Student: The target is GH18144 from Deinococcus, possibly just one domain of it: MTYQREKLWRVAADEPATPEGCATVLRIMRAHGRPMSLSLIVGRAAPMSARLVAACISDLIVMQEEVSINDAELFELERP

The starting minibinder is: SILDELDEIVEQLEKNKGNSEAVKAGAKRLARILVFIPSREPIKELKKLFKEGEEINVKEFADKIIELIKEIKKELKKQ

Here is the predicted structure of the unmutated complex.
């Protein structure tokens, strides 16, 4: 595990999701229109931190049920 | 390491099994870790546990989270 990956993990564990962050992630995913990797979402969400993006994605999956993970281990929108 | 952080969650869950807020916090911490190692089955099971956790006692919920973490660790070690 590289320093960068370990650093990103710790940050994600500590920062709560925000409604604005979740809305931004959804907008990015809707605009892209295909499943996305974490790194692609983070890159499109700048200047949002990776920890905030991860917190928002986890909330979107577990609590809001707007996002899921597919068989290719990419994030995708739940069907409207 | 991700394995060390998963071990920390288990340790905290075992110490705090009777504390609903502490157990929910551990489960949420797990959810955030799973975004970095996205696999459909672990996060799907965690989502199911969050929905059903209100209907089982908090110690049972904590035990189910601990068992899920053990399965995640097993899968990570295969890689």
């Amino acid at each position: 595990m590289t320093y960068q990956r370990e650093k990103l993990w710790r940050v994600a564990a500590d920062e709560p999701a925000t409604p604005e962050g979740c809305a931004t992630v959804l907008r990015i995913m809707r605009a892209h229109g295909r499943p996305m990797s974490l790194s692609l979402i983070v890159g499109r969400a700048a200047p949002m931190s990776a920890r905030l993006v991860a917190a928002c994605i986890s909330d979107l999956i577990v609590m809001q049920e707007e996002v899921s993970i597919n068989d290719a281990e990419l994030f995708e929108l739940e069907r409207p | 390491s991700i394995l060390d952080e998963l071990d920390e969650i288990v340790e905290q869950l075992e110490k705090n099994k009777g504390n609903s807020e502490a157990v929910k916090a551990g489960a949420k911490r797990l959810a955030r870790i799973l975004v970095f190692i996205p696999s459909r089955e672990p996060i799907k099971e965690l989502k199911k546990l969050f929905k059903e956790g209100e209907e089982i006692n908090v110690k049972e919920f904590a035990d189910k989270i601990i068992e899920l973490i053990k399965e995640i660790k097993k899968e990570l070690k295969k890689q």

Tutor: All structures and binding effects here are model predictions, so experiments might show something different.

Student: The first round makes the replacement R40N in the binder's third helix. What happens?

Tutor: The design is less likely to bind, by the model. N40 still touches the target's I69 and hydrogen-bonds to its backbone, but gives up the salt bridge to D71, which probably matters more. The starting design remains the reference.

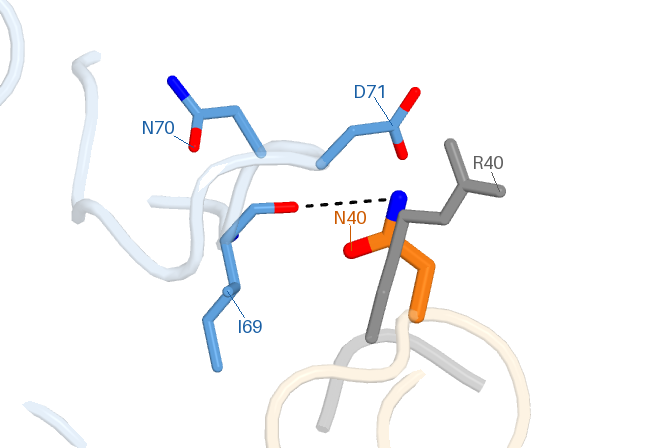
R40N near the target's I69, N70 and D71, with the old side chain gray, the new one orange and target residues blue. These views use one predicted model apiece and draw its polar contacts as dashes; the text follows the consensus of the predictions, so the two can differ.

Student: What about E5N in the first helix with F50M in the third?

Tutor: That pair is computed to be unfavorable. N5 only grazes the target's W9, which E5 rests against, and M50 keeps the target's M63 but loses V62. Either loss could be responsible.

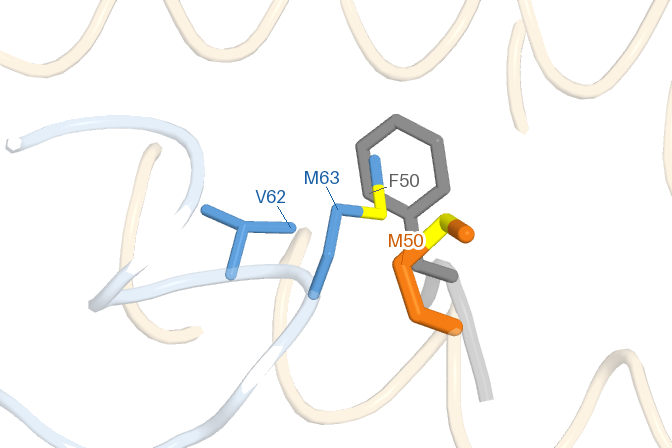
F50M beside the target's V62 and M63.

Student: And E5S with V35L, in the second helix?

Tutor: Binding becomes less likely, by the model. S5 leaves the target's W9. L35 keeps most of valine's neighbors but loses the target's L38, while the binder's F36 slips off A54. Leucine may fit this hydrophobic patch poorly, though its effect isn't isolated.

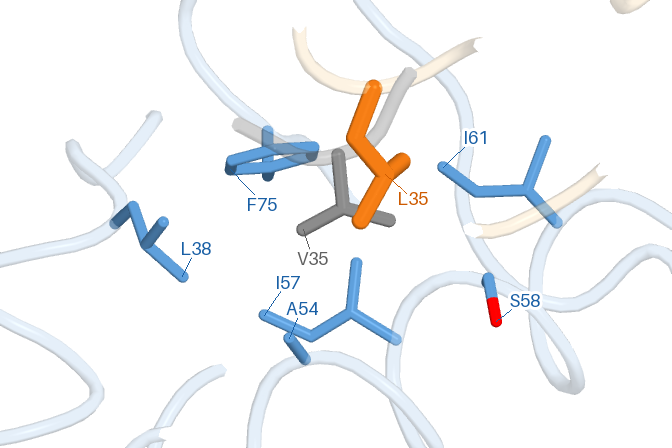
V35L among the target's L38, A54, I57, S58 and F75.

Student: What does P38E do, in the loop after the second helix?

Tutor: It is computed to be favorable, and becomes the reference. Proline lies against the target's I69, E73 and F75. Glutamate keeps F75, forms a salt bridge with the target's R5 and hydrogen-bonds to the backbone of the target's L38. These polar links plausibly explain the gain.

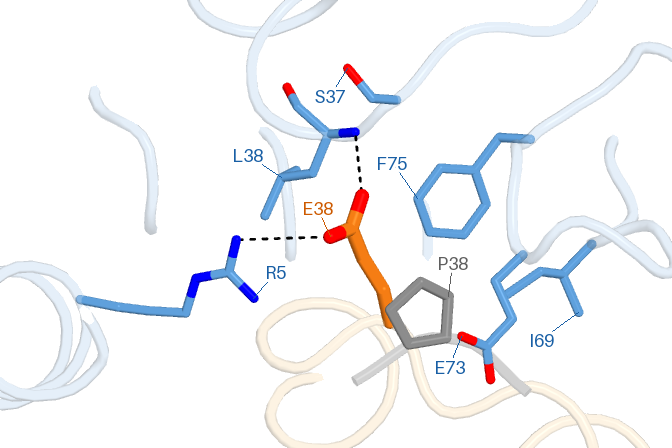
P38E with the target's R5, L38, I69, E73 and F75.

Student: Suppose E38D comes with K51Y, in the third helix.

Tutor: The design is far less likely to bind, by the model, which cannot place it reliably on the target. Aspartate may be too short to reach the target's R5, and tyrosine lacks the charge that pairs K51 with the target's E65, but both explanations are guesses.

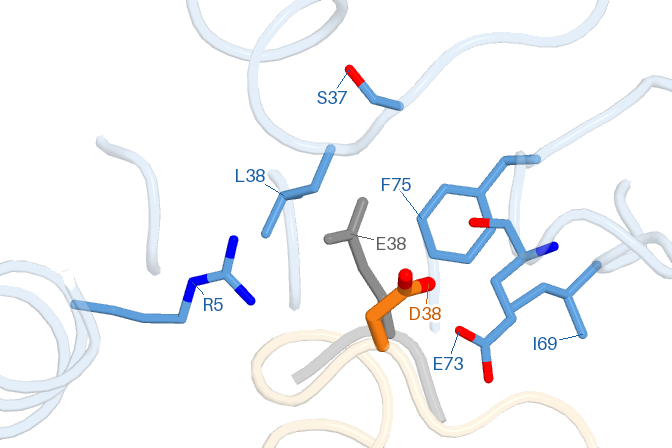
E38D laid onto the reference pose, near the target's R5, L38 and F75.

Student: And E38H alone?

Tutor: The computed effect is unfavorable. Histidine keeps the hydrogen bond to the target's L38 but loses the salt bridge to R5, and the binder's F36 also loses R5. That suggests the negative charge matters.

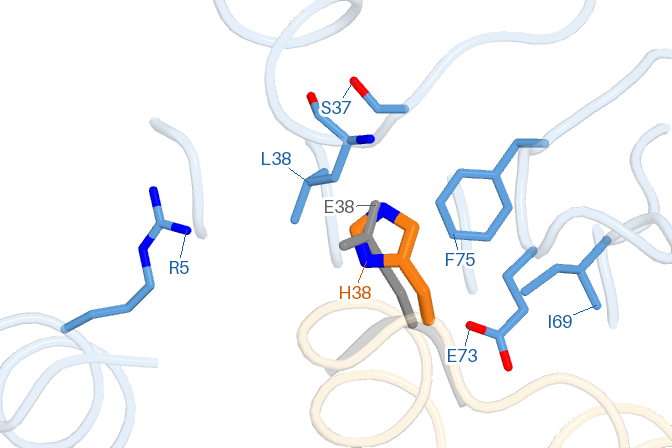
E38H near the target's R5, L38, E73 and F75.

Student: How about V35D with K47E, in the third helix?

Tutor: They are computed to be strongly unfavorable, with no dependable binding position. Aspartate would put a charge against the target's hydrophobic A54, I57 and F75, while glutamate would face the target's acidic E65 and E78, where K47 forms a salt bridge with the latter. Either could be costly.

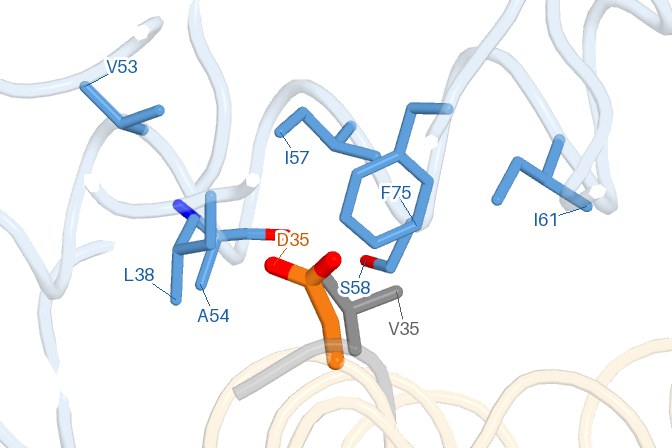
V35D laid onto the reference pose, among the target's A54, I57, S58 and F75.

Student: What comes of E5R with F50L?

Tutor: By the model, binding is much less likely. The new arginine lies against the target's W9, and L50 retains V62 and M63. The binder's F36 and R40 lose some contacts, but that hardly explains so large a drop.

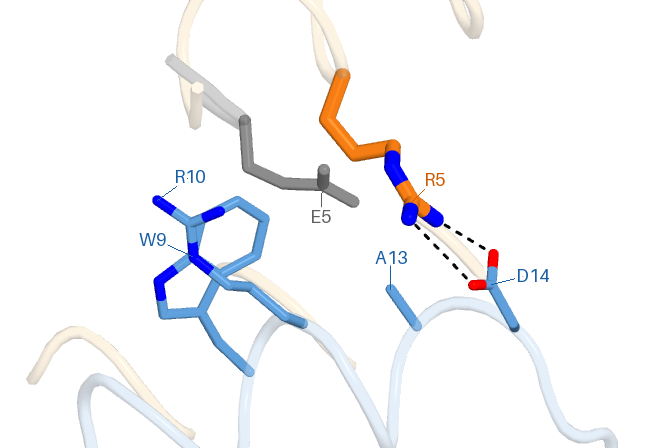
E5R near the target's W9, R10, A13 and D14.

Student: What if F36A trims the second helix's aromatic side chain?

Tutor: The design is about as likely to bind, by the model, and the reference stays. F36 touches the target's R5, W9, L38 and A54, whereas alanine reaches only L8 and W9. The contacts don't explain this tolerance.

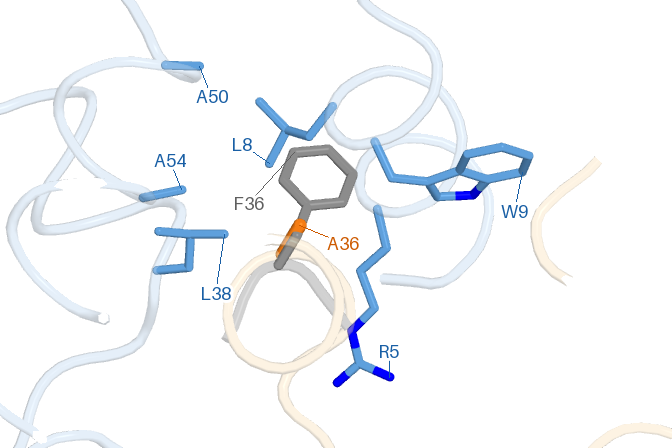
F36A among the target's R5, L8, W9, L38 and A54.

Student: And K44R with F50R, both in the third helix?

Tutor: The combination is computed to be unfavorable. K44 only brushes the target's I69, and R44 finds no stable partner. R50 keeps the target's V62 and M63 and adds a hydrogen bond to V62's backbone, but its charge may suit that nonpolar patch poorly.

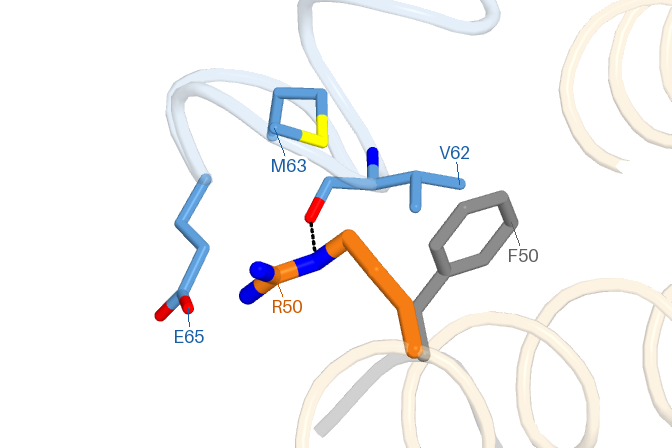
F50R beside the target's V62, M63 and E65.

Student: Next is I2K in the first helix with I43V in the third.

Tutor: That design is far less likely to bind, by the model. K2 loses isoleucine's packing and backbone hydrogen bond with the target's E6, and the binder's I33 leaves W9. The smaller V43 still meets the target's I61 and I69. Loosening around the first helix is a possible cause, though neither replacement is isolated.

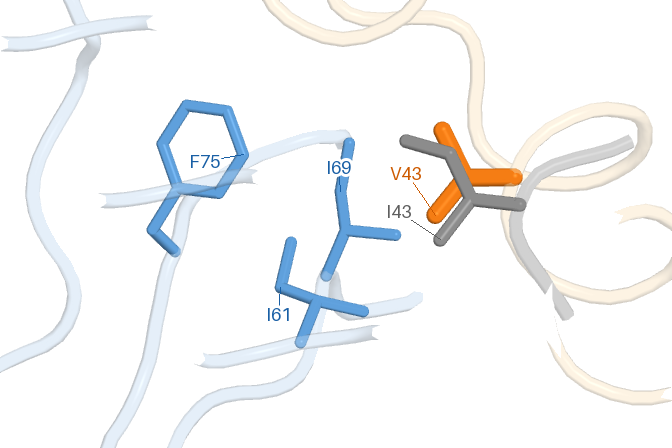
I43V beside the target's I61, I69 and F75.

Student: Does K51R change anything?

Tutor: It is computed to be roughly neutral and isn't kept. Arginine preserves the salt bridge to the target's E65, so either positive side chain seems to serve.

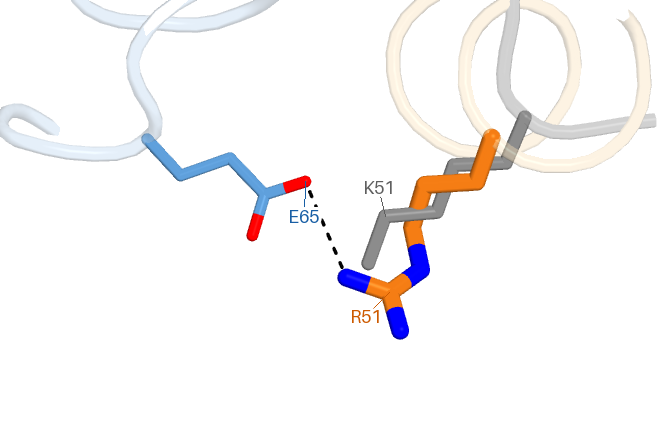
K51R with the target's E65.

Student: What about R40K with E54K, also in the third helix?

Tutor: The modelled likelihood of binding is essentially unchanged, as is the reference. K40 loses a hydrogen bond to the target's N70 backbone but keeps the D71 salt bridge, which may be enough. Binder position 54 makes no lasting contact either way.

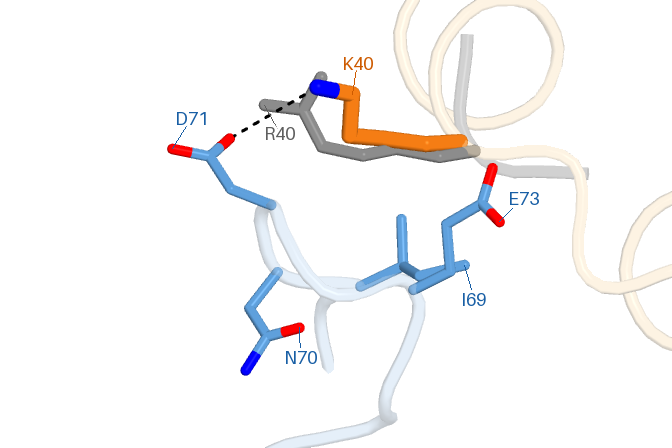
R40K near the target's I69, N70, D71 and E73.

Student: And A31L, in the second helix, with R40E?

Tutor: Together they are computed to be unfavorable. L31 adds the target's S58 to its V62 contact, but the binder's K28 and F50 lose M63. E40 makes backbone hydrogen bonds, yet trades the salt bridge with the target's D71 for probable repulsion. Both replacements could contribute.

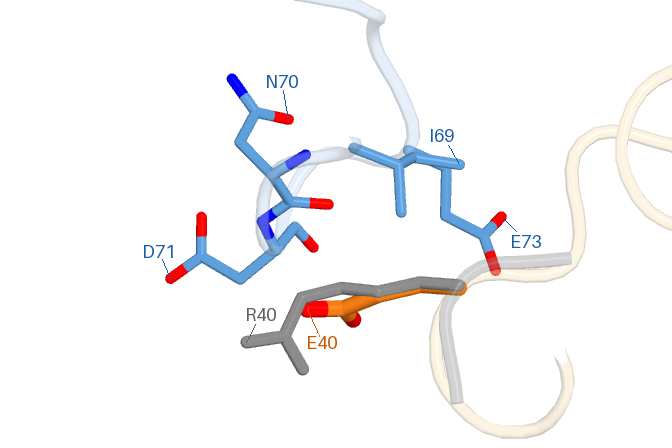
R40E near the target's I69, N70, D71 and E73.

Student: How do R29Q in the second helix and I72V in the fourth fare?

Tutor: They make binding more likely, by the model, and both enter the reference. Neither position holds a steady contact with the target before or after, so the contacts leave this gain unexplained.

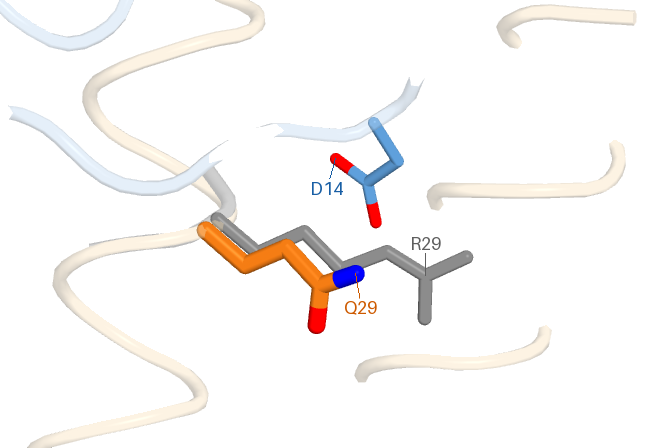
R29Q with the target's D14.

Student: What about R32I, in the second helix, with K44R?

Tutor: This pairing is computed to be favorable and becomes the reference. Position 32 gives up polar links to the target's D14 and E15, and isoleucine packs against W9 and A54 as well as A55. R44 now hydrogen-bonds to the target's I69 backbone and takes over the D71 salt bridge from the binder's R40. Hydrophobic packing and charge pairing may both help.

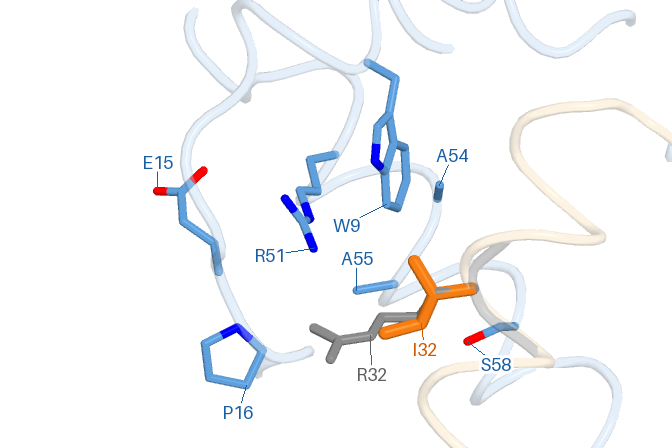
R32I among the target's W9, E15, A54 and A55.

Student: And I32R with R40A?

Tutor: The design is less likely to bind, by the model. R32 keeps only the target's A55, and A40 only I69, losing D71 and E73. With both positions changed, this doesn't establish isoleucine's share of the earlier gain.

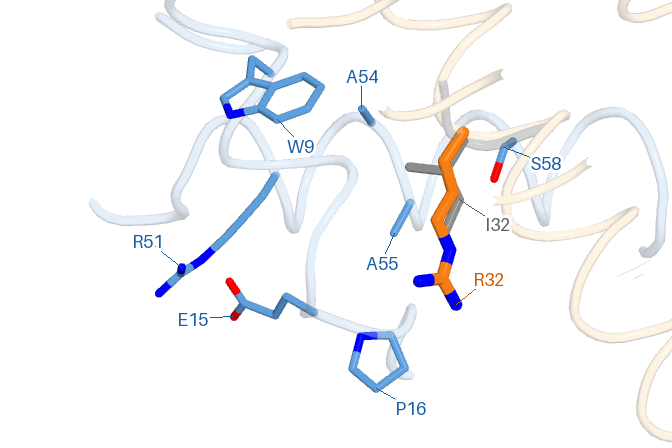
I32R among the target's W9, E15, A54 and A55.

Student: What does E38Q do alongside L76Q, in the fourth helix?

Tutor: The result is computed to be unfavorable. Q38 hydrogen-bonds to the backbone of the target's L38 and E73 but cannot form the R5 salt bridge, echoing histidine. Binder position 76 has no persistent target contact, though an indirect effect is possible.

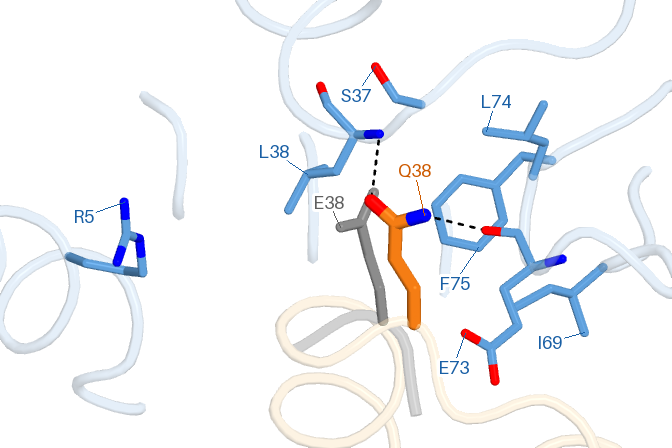
E38Q near the target's R5, L38, E73 and F75.

Student: Which design comes out best overall?

Tutor: The one carrying R29Q, R32I, P38E, K44R and I72V. By the model, it is far more likely to bind than the start, and its interface is predicted with confidence.

Its sequence is: SILDELDEIVEQLEKNKGNSEAVKAGAKQLAIILVFIESREPIRELKKLFKEGEEINVKEFADKIIELIKEVKKELKKQ

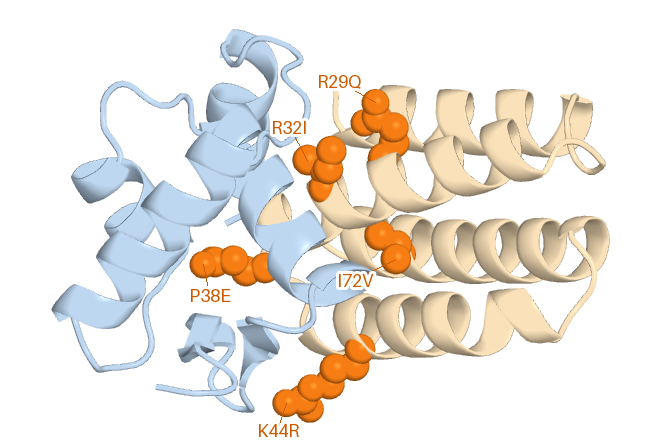
The final complex, with the target pale blue, the binder pale orange and side chains that differ from the start as orange spheres.

Student: So what does this target want from a binder?

Tutor: The predictions favor a hydrophobic center bordered by matched charges. The binder's I2, I32 and I33 gather on the target's W9, V35 sits against A54, I57 and F75, I43 meets I61 and I69, and F50 covers V62 and M63. The evidence for these comes from contacts and paired replacements, so individual preferences are tentative. The binder's F36 lies in this center too, but tolerates alanine.

Around it, the predictions favor glutamate at binder position 38, facing the target's R5, and positive side chains at 40 and 44 near D71, at 47 near E78 and at 51 near E65. They argue against neutralizing position 38 or putting a short, neutral side chain at 40. Less certainly, they discourage shortening E38, replacing E5, adding charge at 2, 35 or 50, and setting acidic residues against the target's acidic edge.